Side-chain replacements in an antibody Fv against biotin carboxyl carrier protein

The starting design was an antibody Fv of 226 residues that could not be placed with confidence anywhere on its target, the biotin carboxyl carrier protein of a gammaproteobacterial acetyl-CoA carboxylase. All structures and changes in binding described here were predicted by computation, and none was confirmed by measurement.

Target sequence: MDIKKINRLIKLVKKTKITELEISNKDESIRINYLNNKYLTNNLNYNLYNKKNTEYKKEKKTKELTGHKIRSPMVGTFYITPNPTSKPFITIGQKINIGDTLCIIEAMKIMNHIESDKSGIIKSILIKNGQPVEFNEPLIIIE

Starting design: VH: QVQLVQSGAEVKKPGASVKVSCKAFGYTFTNYSYHWVRQAPGQGLEWVGWINVYTGIANYAQKFQGRVTMTRDTSISTAYMELSRLRSDDTAVYYCARRTEYGYAFGIWGQGTMVTVSS VL: DIQMTQSPSSVSASVGDRVTIACRASESINNKLNWYQQRPGKAPQLLIYAADKLQSGVPSRFSGSGSGTDFTLTINSLQPEDFATYYCQQTKQLPFTFGGGTKLEIK

Co-folded model of the target and the binder:
């Protein structure tokens, strides 16, 4: 399985906004899911409503969610290290440049290296190594 | 029809093993993770573990580590859970469940397999 | 492990009543809270995911709310078919854990 080919397919899915792409041959199968824009829009509107309610509660129970959020592009497993014996890709307080690898999301048969799309300082790492993540889940906050 | 169909009820003696099957219909089997949940009579739900059926890699709750094995046969779209060294308190209905498209909520459940462990 | 605590363990109510079931996590699970309905002798069925999102096909009288550690399932205008046991579940981190259940009995 060619990682470059997989990354091109992921980019194609994002560009074309198709909800699912599956490519199969007798030896291998690749399936990529993408949340369609209508679902994301409906979730945003619902999140704004819930945000009003949360803001009322927030005065009593504030959680810091400010900053640029790096989100998971897929359902999978979060890894902050490339292997169990390696140093983490990032630590809180570390300066990050655009293109720096922040973590890995393993989904079925692909290891998706998540690169930063913004320069800044790592403020928070929200997921523990080896834990599950859902589509669009906040992973890392950069300021 | 999208569904999960499990193997039939089993009666076992203490110390034996049981292997429950869960066959997927109506969708591509390898696109989802599969979870096993059990429910003792009159009790709540307990997560046993899950398997990535594409890679074959499984994770188990600590309580079952060393006694449970989760496997699959992708050619027949079937996941398996095997529990060894059975005890009377393993008597339960065992469910397989598939995650949803966008997360880890369990959107599709098998009908359950009653496993009875008695002397 | 994240412990999930449901209350009450059982509740009796009449058709048409509004019923509220609580679920508390031992640590923040953000919005990774799901609700299931289990009718006697049947497999559980997903009602609510991501704390407040209604699963397709579930009647609008069901709703979920909450975030962090405190969550609520609400049933407005209780119907006879709502007689069941309700479970919350966290899916923020492994192992996934369920609440102890709330048995809803119709008077």
């Amino acid at each position: 399985m060619d990682i470059k080919k997989i990354n091109r397919l992921i980019k194609l899915v994002k560009k074309t906004k198709i909800t699912e792409l599956e490519i199969s041959n007798k030896d291998e199968s690749i399936r990529i899911n993408y949340l369609n824009n209508k679902y994301l829009t409906n979730n945003l509107n619902y999140n704004l409503y819930n945000k009003k309610n949360t803001e009322y509660k927030k005065e009593k129970k504030t959680k810091e969610l400010t900053g640029h959020k790096i989100r998971s592009p897929m359902v999978g497993t979060f890894y902050i290290t490339p292997n169990p014996t390696s140093k983490p890709f990032i630590t809180i307080g570390q300066k990050i440049n655009i293109g720096d690898t922040l973590c890995i999301i393993e989904a079925m048969k692909i290891m998706n290296h998540i690169e930063s799309d913004k320069s800044g300082i790592i403020k928070s790492i929200l997921i523990k190594n080896g834990q599950p993540v859902e589509f669009n889940e906040p992973l890392i906050i950069i300021e | 029809q999208v569904q999960l169909v499990q193997s039939g009820a089993e009666v076992k003696k203490p110390g034996a093993s049981v292997k429950v099957s869960c066959k997927a219909f109506g969708y591509t089997f390898t696109n989802y993770s599969y979870h096993w949940v059990r429910q003792a009579p009159g009790q709540g739900l307990e997560w046993v573990g899950w398997i990535n059926v594409y890679t074959g890699i499984a994770n188990y709750a600590q309580k079952f580590q060393g006694r449970v094995t989760m496997t699959r046969d992708t050619s027949i779209s079937t996941a398996y859970m095997e529990l060894s060294r059975l005890r009377s308190d393993d008597t339960a209905v065992y469910y397989c469940a598939r995650r949803t498209e966008y997360g880890y909520a369990f959107g599709i459940w098998g009908q359950g397999t009653m496993v009875t462990v008695s002397s | 492990d994240i412990q999930m605590t449901q209350s009450p363990s059982s509740v009796s109510a009449s058709v048409g009543d509004r019923v509220t079931i609580a679920c508390r996590a031992s640590e923040s699970i953000n919005n990774k809270l799901n609700w299931y309905q289990q009718r006697p002798g049947k497999a559980p069925q997903l009602l609510i995911y991501a704390a407040d999102k209604l699963q397709s096909g579930v009647p609008s009288r069901f709703s979920g709310s909450g975030s962090g550690t405190d969550f609520t399932l609400t049933i407005n205008s209780l119907q006879p078919e709502d007689f069941a046991t309700y479970y919350c579940q966290q899916t923020k981190q492994l192992p996934f854990t369920f609440g102890g259940g709330t048995k809803l009995e119709i008077k």

Binder residues carry the prefix H: for the heavy chain or L: for the light chain, and target residues have none. Numbering runs sequentially along each chain and follows no antibody scheme. Each variant was made from, and compared with, the best design so far, called the template.

The affinity of the L:K32R + L:Y49P variant was estimated to be higher than that of the starting design, and it became the template. The Fv now took a defined position, with L:R32 of CDR-L1 lying against E134 and forming salt bridges to E134 and E137. Arginine's broad charged group suits such neighboring carboxylates. L:P49, in the framework, made no lasting contact, but neither replacement was tried alone, so the credit could not be divided.

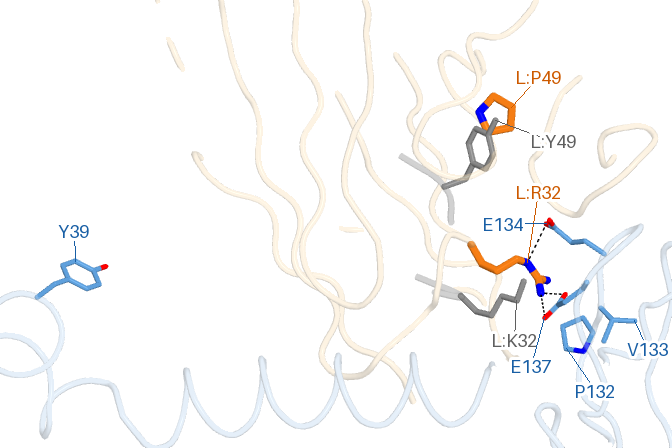
L:K32R + L:Y49P, with old side chains in gray, new ones in orange and target residues, including P132, E134 and E137, in blue. In every panel, a dashed line is a polar contact in that particular model; the text goes by what most predictions agree on, which may be fewer bonds.

The predicted effect of L:N30E on affinity was detrimental, and the template was kept. This CDR-L1 asparagine had no consistent contact with the target, yet with glutamate the Fv could no longer be placed reliably. An added negative charge may have been unwelcome in a loop facing E134 and E137, although no contact demonstrated this.

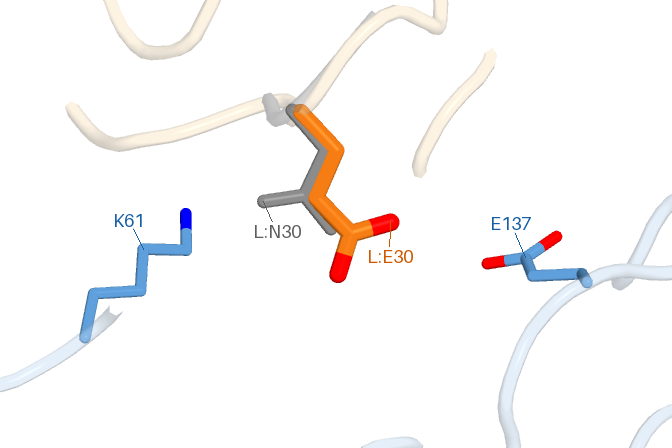
L:N30E laid onto the template's pose, with target residues K61 and E137.

Grafting H:R99F onto the template greatly loosened its modeled grip, and the replacement was dropped. The arginine, in CDR-H3, had rested against V75, whereas the variant had no well-defined binding position. Although valine is a nonpolar partner, a rigid ring perhaps could not fit where the flexible, charged side chain had.

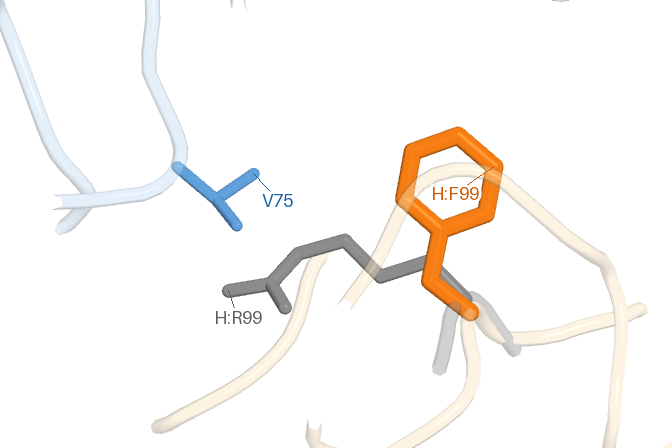
H:R99F superimposed on the template's pose, with target residue V75.

The modeled complex suggested that H:Y32F + H:Y54V left binding about the same, so the template stood. The Fv shifted, but H:F32 in CDR-H1 grazed M108 as the tyrosine had, and H:V54 in CDR-H2 still lay against M108 and K109. Neither hydroxyl, nor the ring of H:Y54, seemed essential.

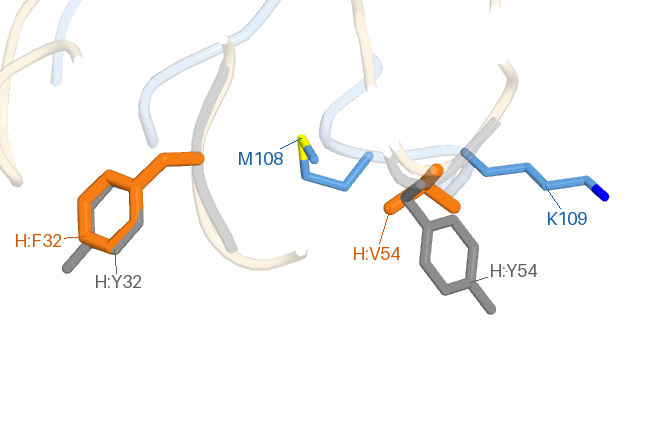
H:Y32F + H:Y54V with target residues M108 and K109, the template laid onto the new pose.

According to the model, L:L94W probably boosted affinity, and it was carried forward. The CDR-L3 leucine had touched P132 and hydrogen-bonded to Q131 through its own backbone. In an adjusted pose, tryptophan retained these interactions, also packed against Q131, and added a hydrogen bond to the backbone of G130. The indole's broad face and NH donor plausibly suited the exposed surface of this target strand.

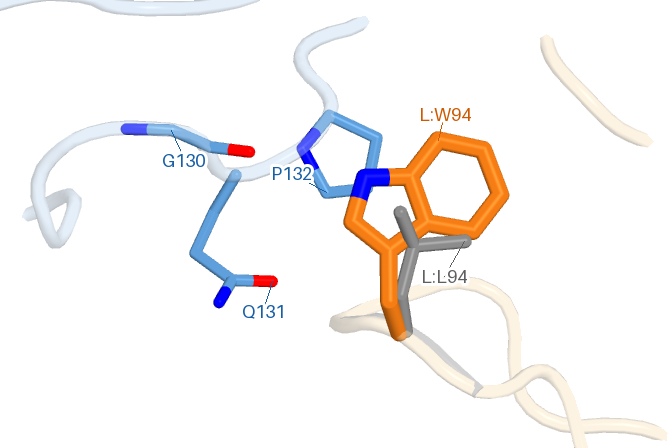
L:L94W in the variant's pose, with target residues G130, Q131 and P132.

With H:Y104W present, the binder's hold was expected to tighten, and this variant became the template. The CDR-H3 tyrosine had lain against V75 and P132 and hydrogen-bonded to the backbone of G76. As the Fv resettled, tryptophan covered V75, G76 and P132 and bonded to the backbone of V133 instead, while its own main chain kept a hydrogen bond to E134. The larger ring probably filled the space between these two target segments better.

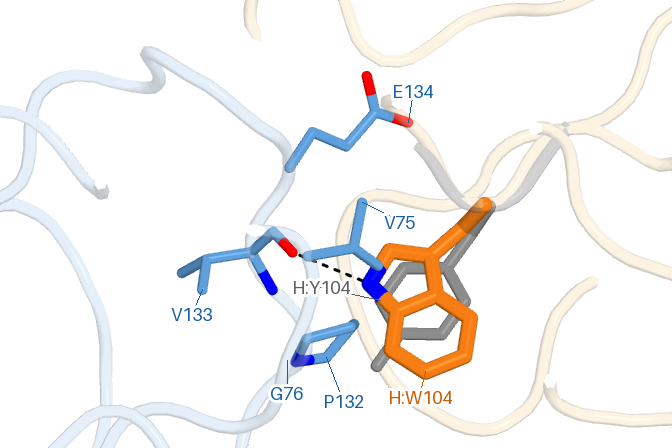
H:Y104W in the variant's pose, with target residues V75, G76, P132, V133 and E134.

The affinity of the L:N31F variant was estimated to be close to that of the template, which was retained. Neither side chain at this CDR-L1 position engaged the target steadily, so the ring apparently found nothing to cover. The pose moved and L:R32 gained a hydrogen bond to the backbone of P132, without evident benefit.

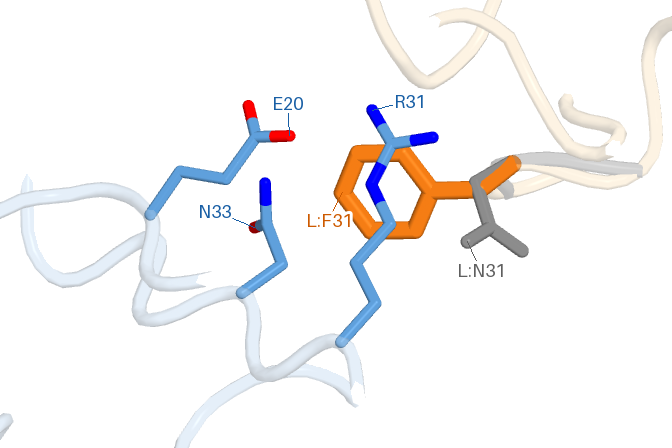
L:N31F in the variant's pose, with target residues E20, R31 and N33.

No appreciable effect on affinity was expected from L:Q93A, and it was not adopted. The CDR-L3 glutamine had packed against Q131, whereas alanine only brushed Q131 and P132. The accompanying shift also broke a hydrogen bond between H:N31 and K109. Both lost interactions therefore appeared dispensable.

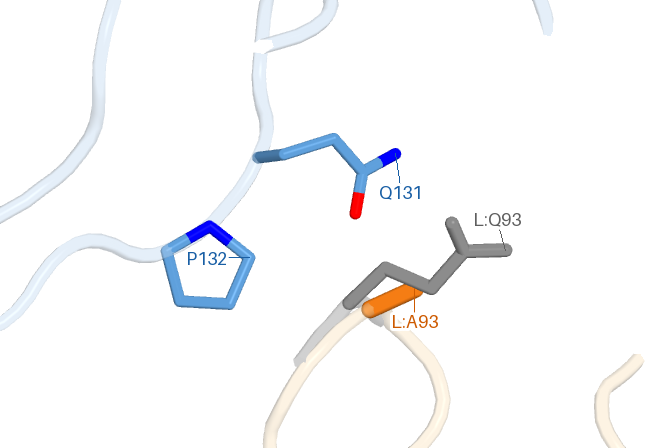
L:Q93A in the variant's pose, with target residues Q131 and P132.

Introducing H:Y32L loosened the predicted grip, and the template kept its tyrosine. Both residues made only glancing contact with M108, but the Fv moved and H:N31 lost its hydrogen bond to K109. That loss had been tolerated with L:Q93A, so the contacts did not fully explain the decline. An aromatic ring here may have supported the shape of CDR-H1.

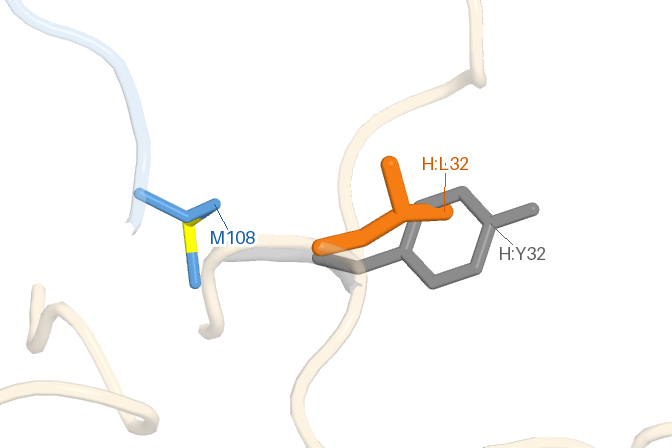
H:Y32L in the variant's pose, with target residue M108.

The modeled complex indicated little change in binding for H:N52D, and the template stayed as it was. The CDR-H2 asparagine had packed against M108 and hydrogen-bonded to its backbone, while aspartate scarcely reached that residue. In the altered pose, H:N31 lost its bond to K109 and H:T55 came to rest against that lysine, possibly offsetting the losses.

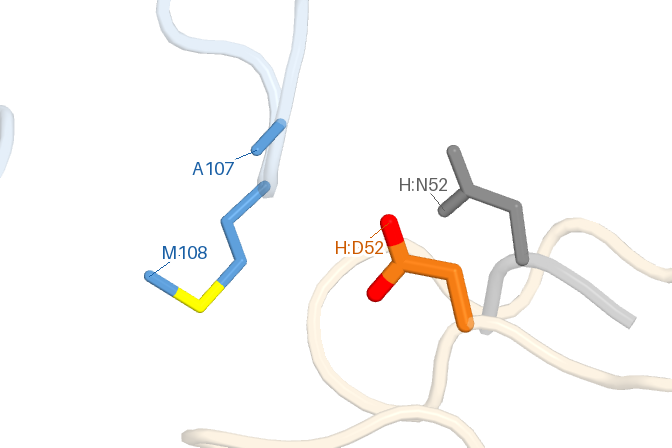
H:N52D with target residues A107 and M108.

By the model's estimate, H:S33E probably lowered affinity, and it was set aside. The small CDR-H1 serine had just skimmed M108, whereas glutamate brought a negative charge close to E106. The interface rearranged, with H:N52 trading its M108 contacts for a hydrogen bond to E106, and H:N31 leaving K109 to lie against M108. Repulsion between the carboxylates was the likeliest cause of the decline.

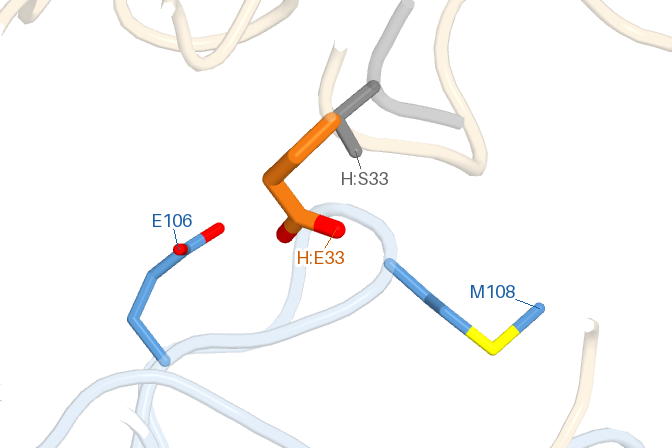
H:S33E with target residues E106 and M108.

With H:Y32P in place, the hold on the target was predicted to loosen, and the template was unchanged. Proline still grazed M108, but in the shifted complex H:N31 no longer bonded to K109 and H:N52 no longer packed against M108. Proline both removed the aromatic ring and constrained the backbone, either of which could have disturbed CDR-H1.

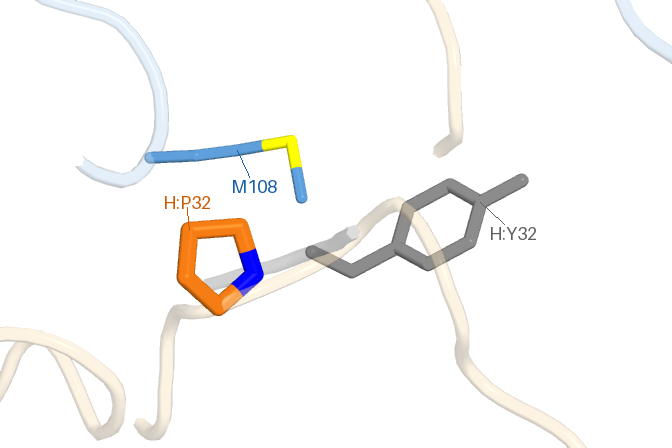
H:Y32P with target residue M108.

The affinity of the H:Y102I + H:W104F variant was estimated to be far lower than that of the template, and it was discarded. In CDR-H3, H:Y102 had lain against F135 and shared a main-chain hydrogen bond with it, while H:W104 had covered V75, G76 and P132. The variant had no dependable pose. Isoleucine offers no aromatic face, and phenylalanine lacks tryptophan's breadth and NH donor, but the share of each in the loss remained unknown.

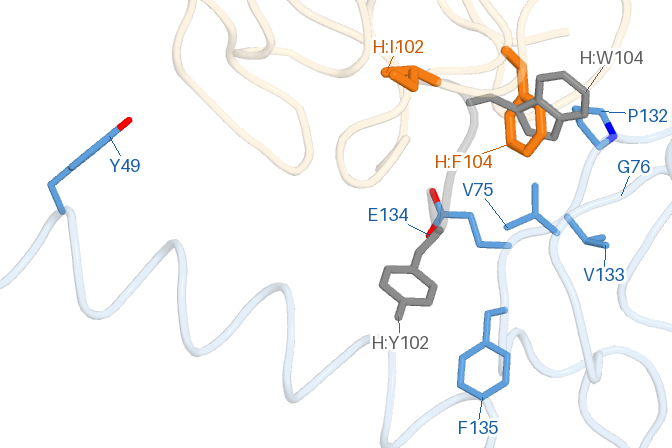
H:Y102I + H:W104F with target residues including V75, G76, P132 and F135.

The computed effect of H:Y32I + L:Q93N on affinity was unfavorable, and neither replacement was kept. Local contacts changed little, with H:I32 brushing M108 and L:N93 still against Q131. As the Fv moved, H:T55 met K109, but the H:N31 bond to K109 and the H:N52 packing against M108 disappeared. The resemblance to the other nonaromatic replacements of H:Y32 pointed to that position, though a contribution from L:Q93N could not be excluded.

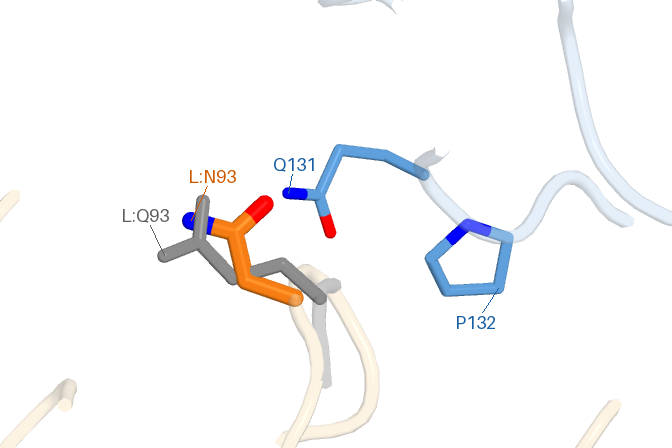
L:Q93N in the variant's pose, with target residues Q131 and P132.

Grafting H:W104N onto the template sharply weakened its predicted grip, so tryptophan stayed. No convincing placement of the Fv remained. Asparagine can donate a hydrogen bond, as the indole had to V133, but is much too small to cover V75, G76 and P132 in the same way. Broad packing thus seemed central to this position's role.

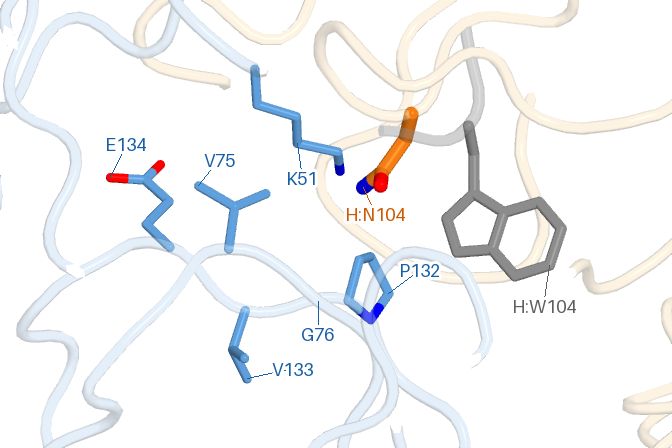
H:W104N with target residues including V75, G76, P132, V133 and E134.

The modeled complex suggested that H:N31D tightened binding, and the variant became the template. The CDR-H1 asparagine had made a hydrogen bond to K109 that was readily lost in other variants. Aspartate formed a salt bridge with the same lysine, along with a shift in pose. Because the two side chains are almost equal in size, the gain probably came from complementary charge.

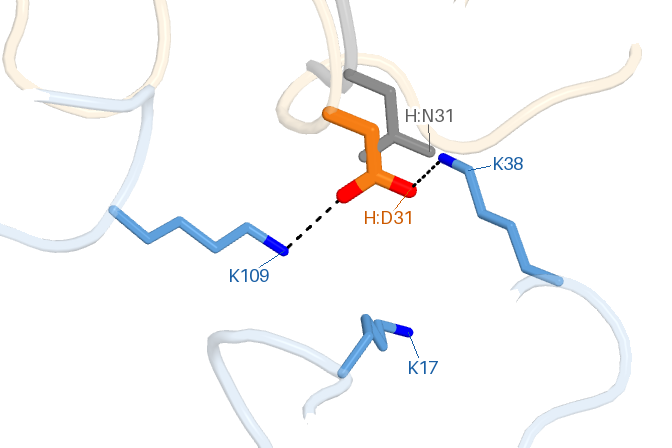
H:N31D with target residues K17, K38 and K109.

According to the model, H:Y102F probably did not alter affinity, and the tyrosine was retained. Despite movement of the Fv, phenylalanine preserved both the packing against F135 and the main-chain hydrogen bond with it. The hydroxyl at this CDR-H3 position appeared to add little.

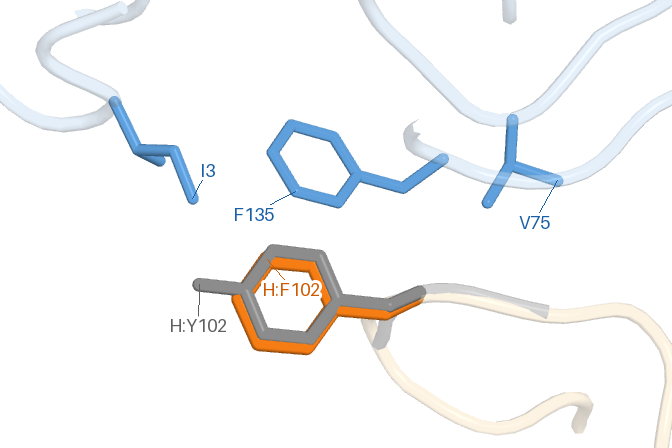
H:Y102F in the variant's pose, with target residues I3, V75 and F135.

The best design overall carried H:N31D + H:Y104W + L:K32R + L:Y49P + L:L94W. It was predicted to bind far better than the starting design, although its interface was modeled with only moderate confidence.

Final design: VH: QVQLVQSGAEVKKPGASVKVSCKAFGYTFTDYSYHWVRQAPGQGLEWVGWINVYTGIANYAQKFQGRVTMTRDTSISTAYMELSRLRSDDTAVYYCARRTEYGWAFGIWGQGTMVTVSS VL: DIQMTQSPSSVSASVGDRVTIACRASESINNRLNWYQQRPGKAPQLLIPAADKLQSGVPSRFSGSGSGTDFTLTINSLQPEDFATYYCQQTKQWPFTFGGGTKLEIK

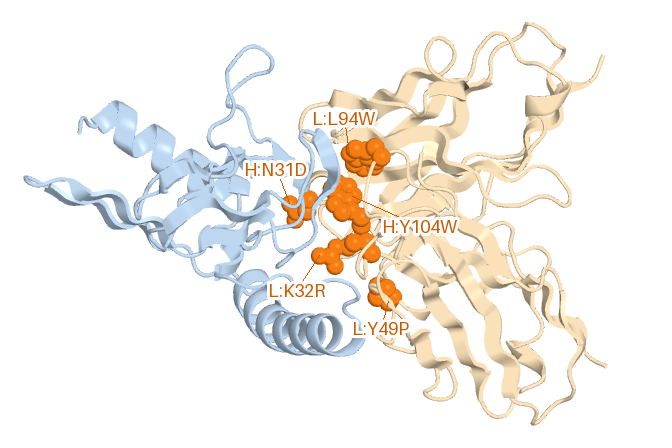
The whole final complex, with the target in pale blue, the binder in pale orange and side chains that differ from the start as orange spheres.

Taken together, the predictions favored a binder that covered the target from G130 to F135, along with V75 and G76, using aromatic side chains and hydrogen bonds involving the main chain. Tryptophan was preferred at H:104 and L:94, where it both packed broadly and bonded to the target backbone. Either tyrosine or phenylalanine served at H:102 against F135, and L:F96, which was never varied, lay against P132. Around this core the predictions favored matched charges, with aspartate at H:31 facing K109 and arginine at L:32 facing E134 and E137, although the arginine was tested only together with L:Y49P.

The models tolerated the replacements tried at L:31, H:52 and H:54, as well as alanine at L:93, but gained nothing from them. They favored keeping arginine at H:99 over phenylalanine, and keeping an aromatic ring at H:32 despite its slight contact with the target. The changes they argued against were a small polar side chain at H:104, glutamate at L:30, and a negative charge at H:33 beside E106.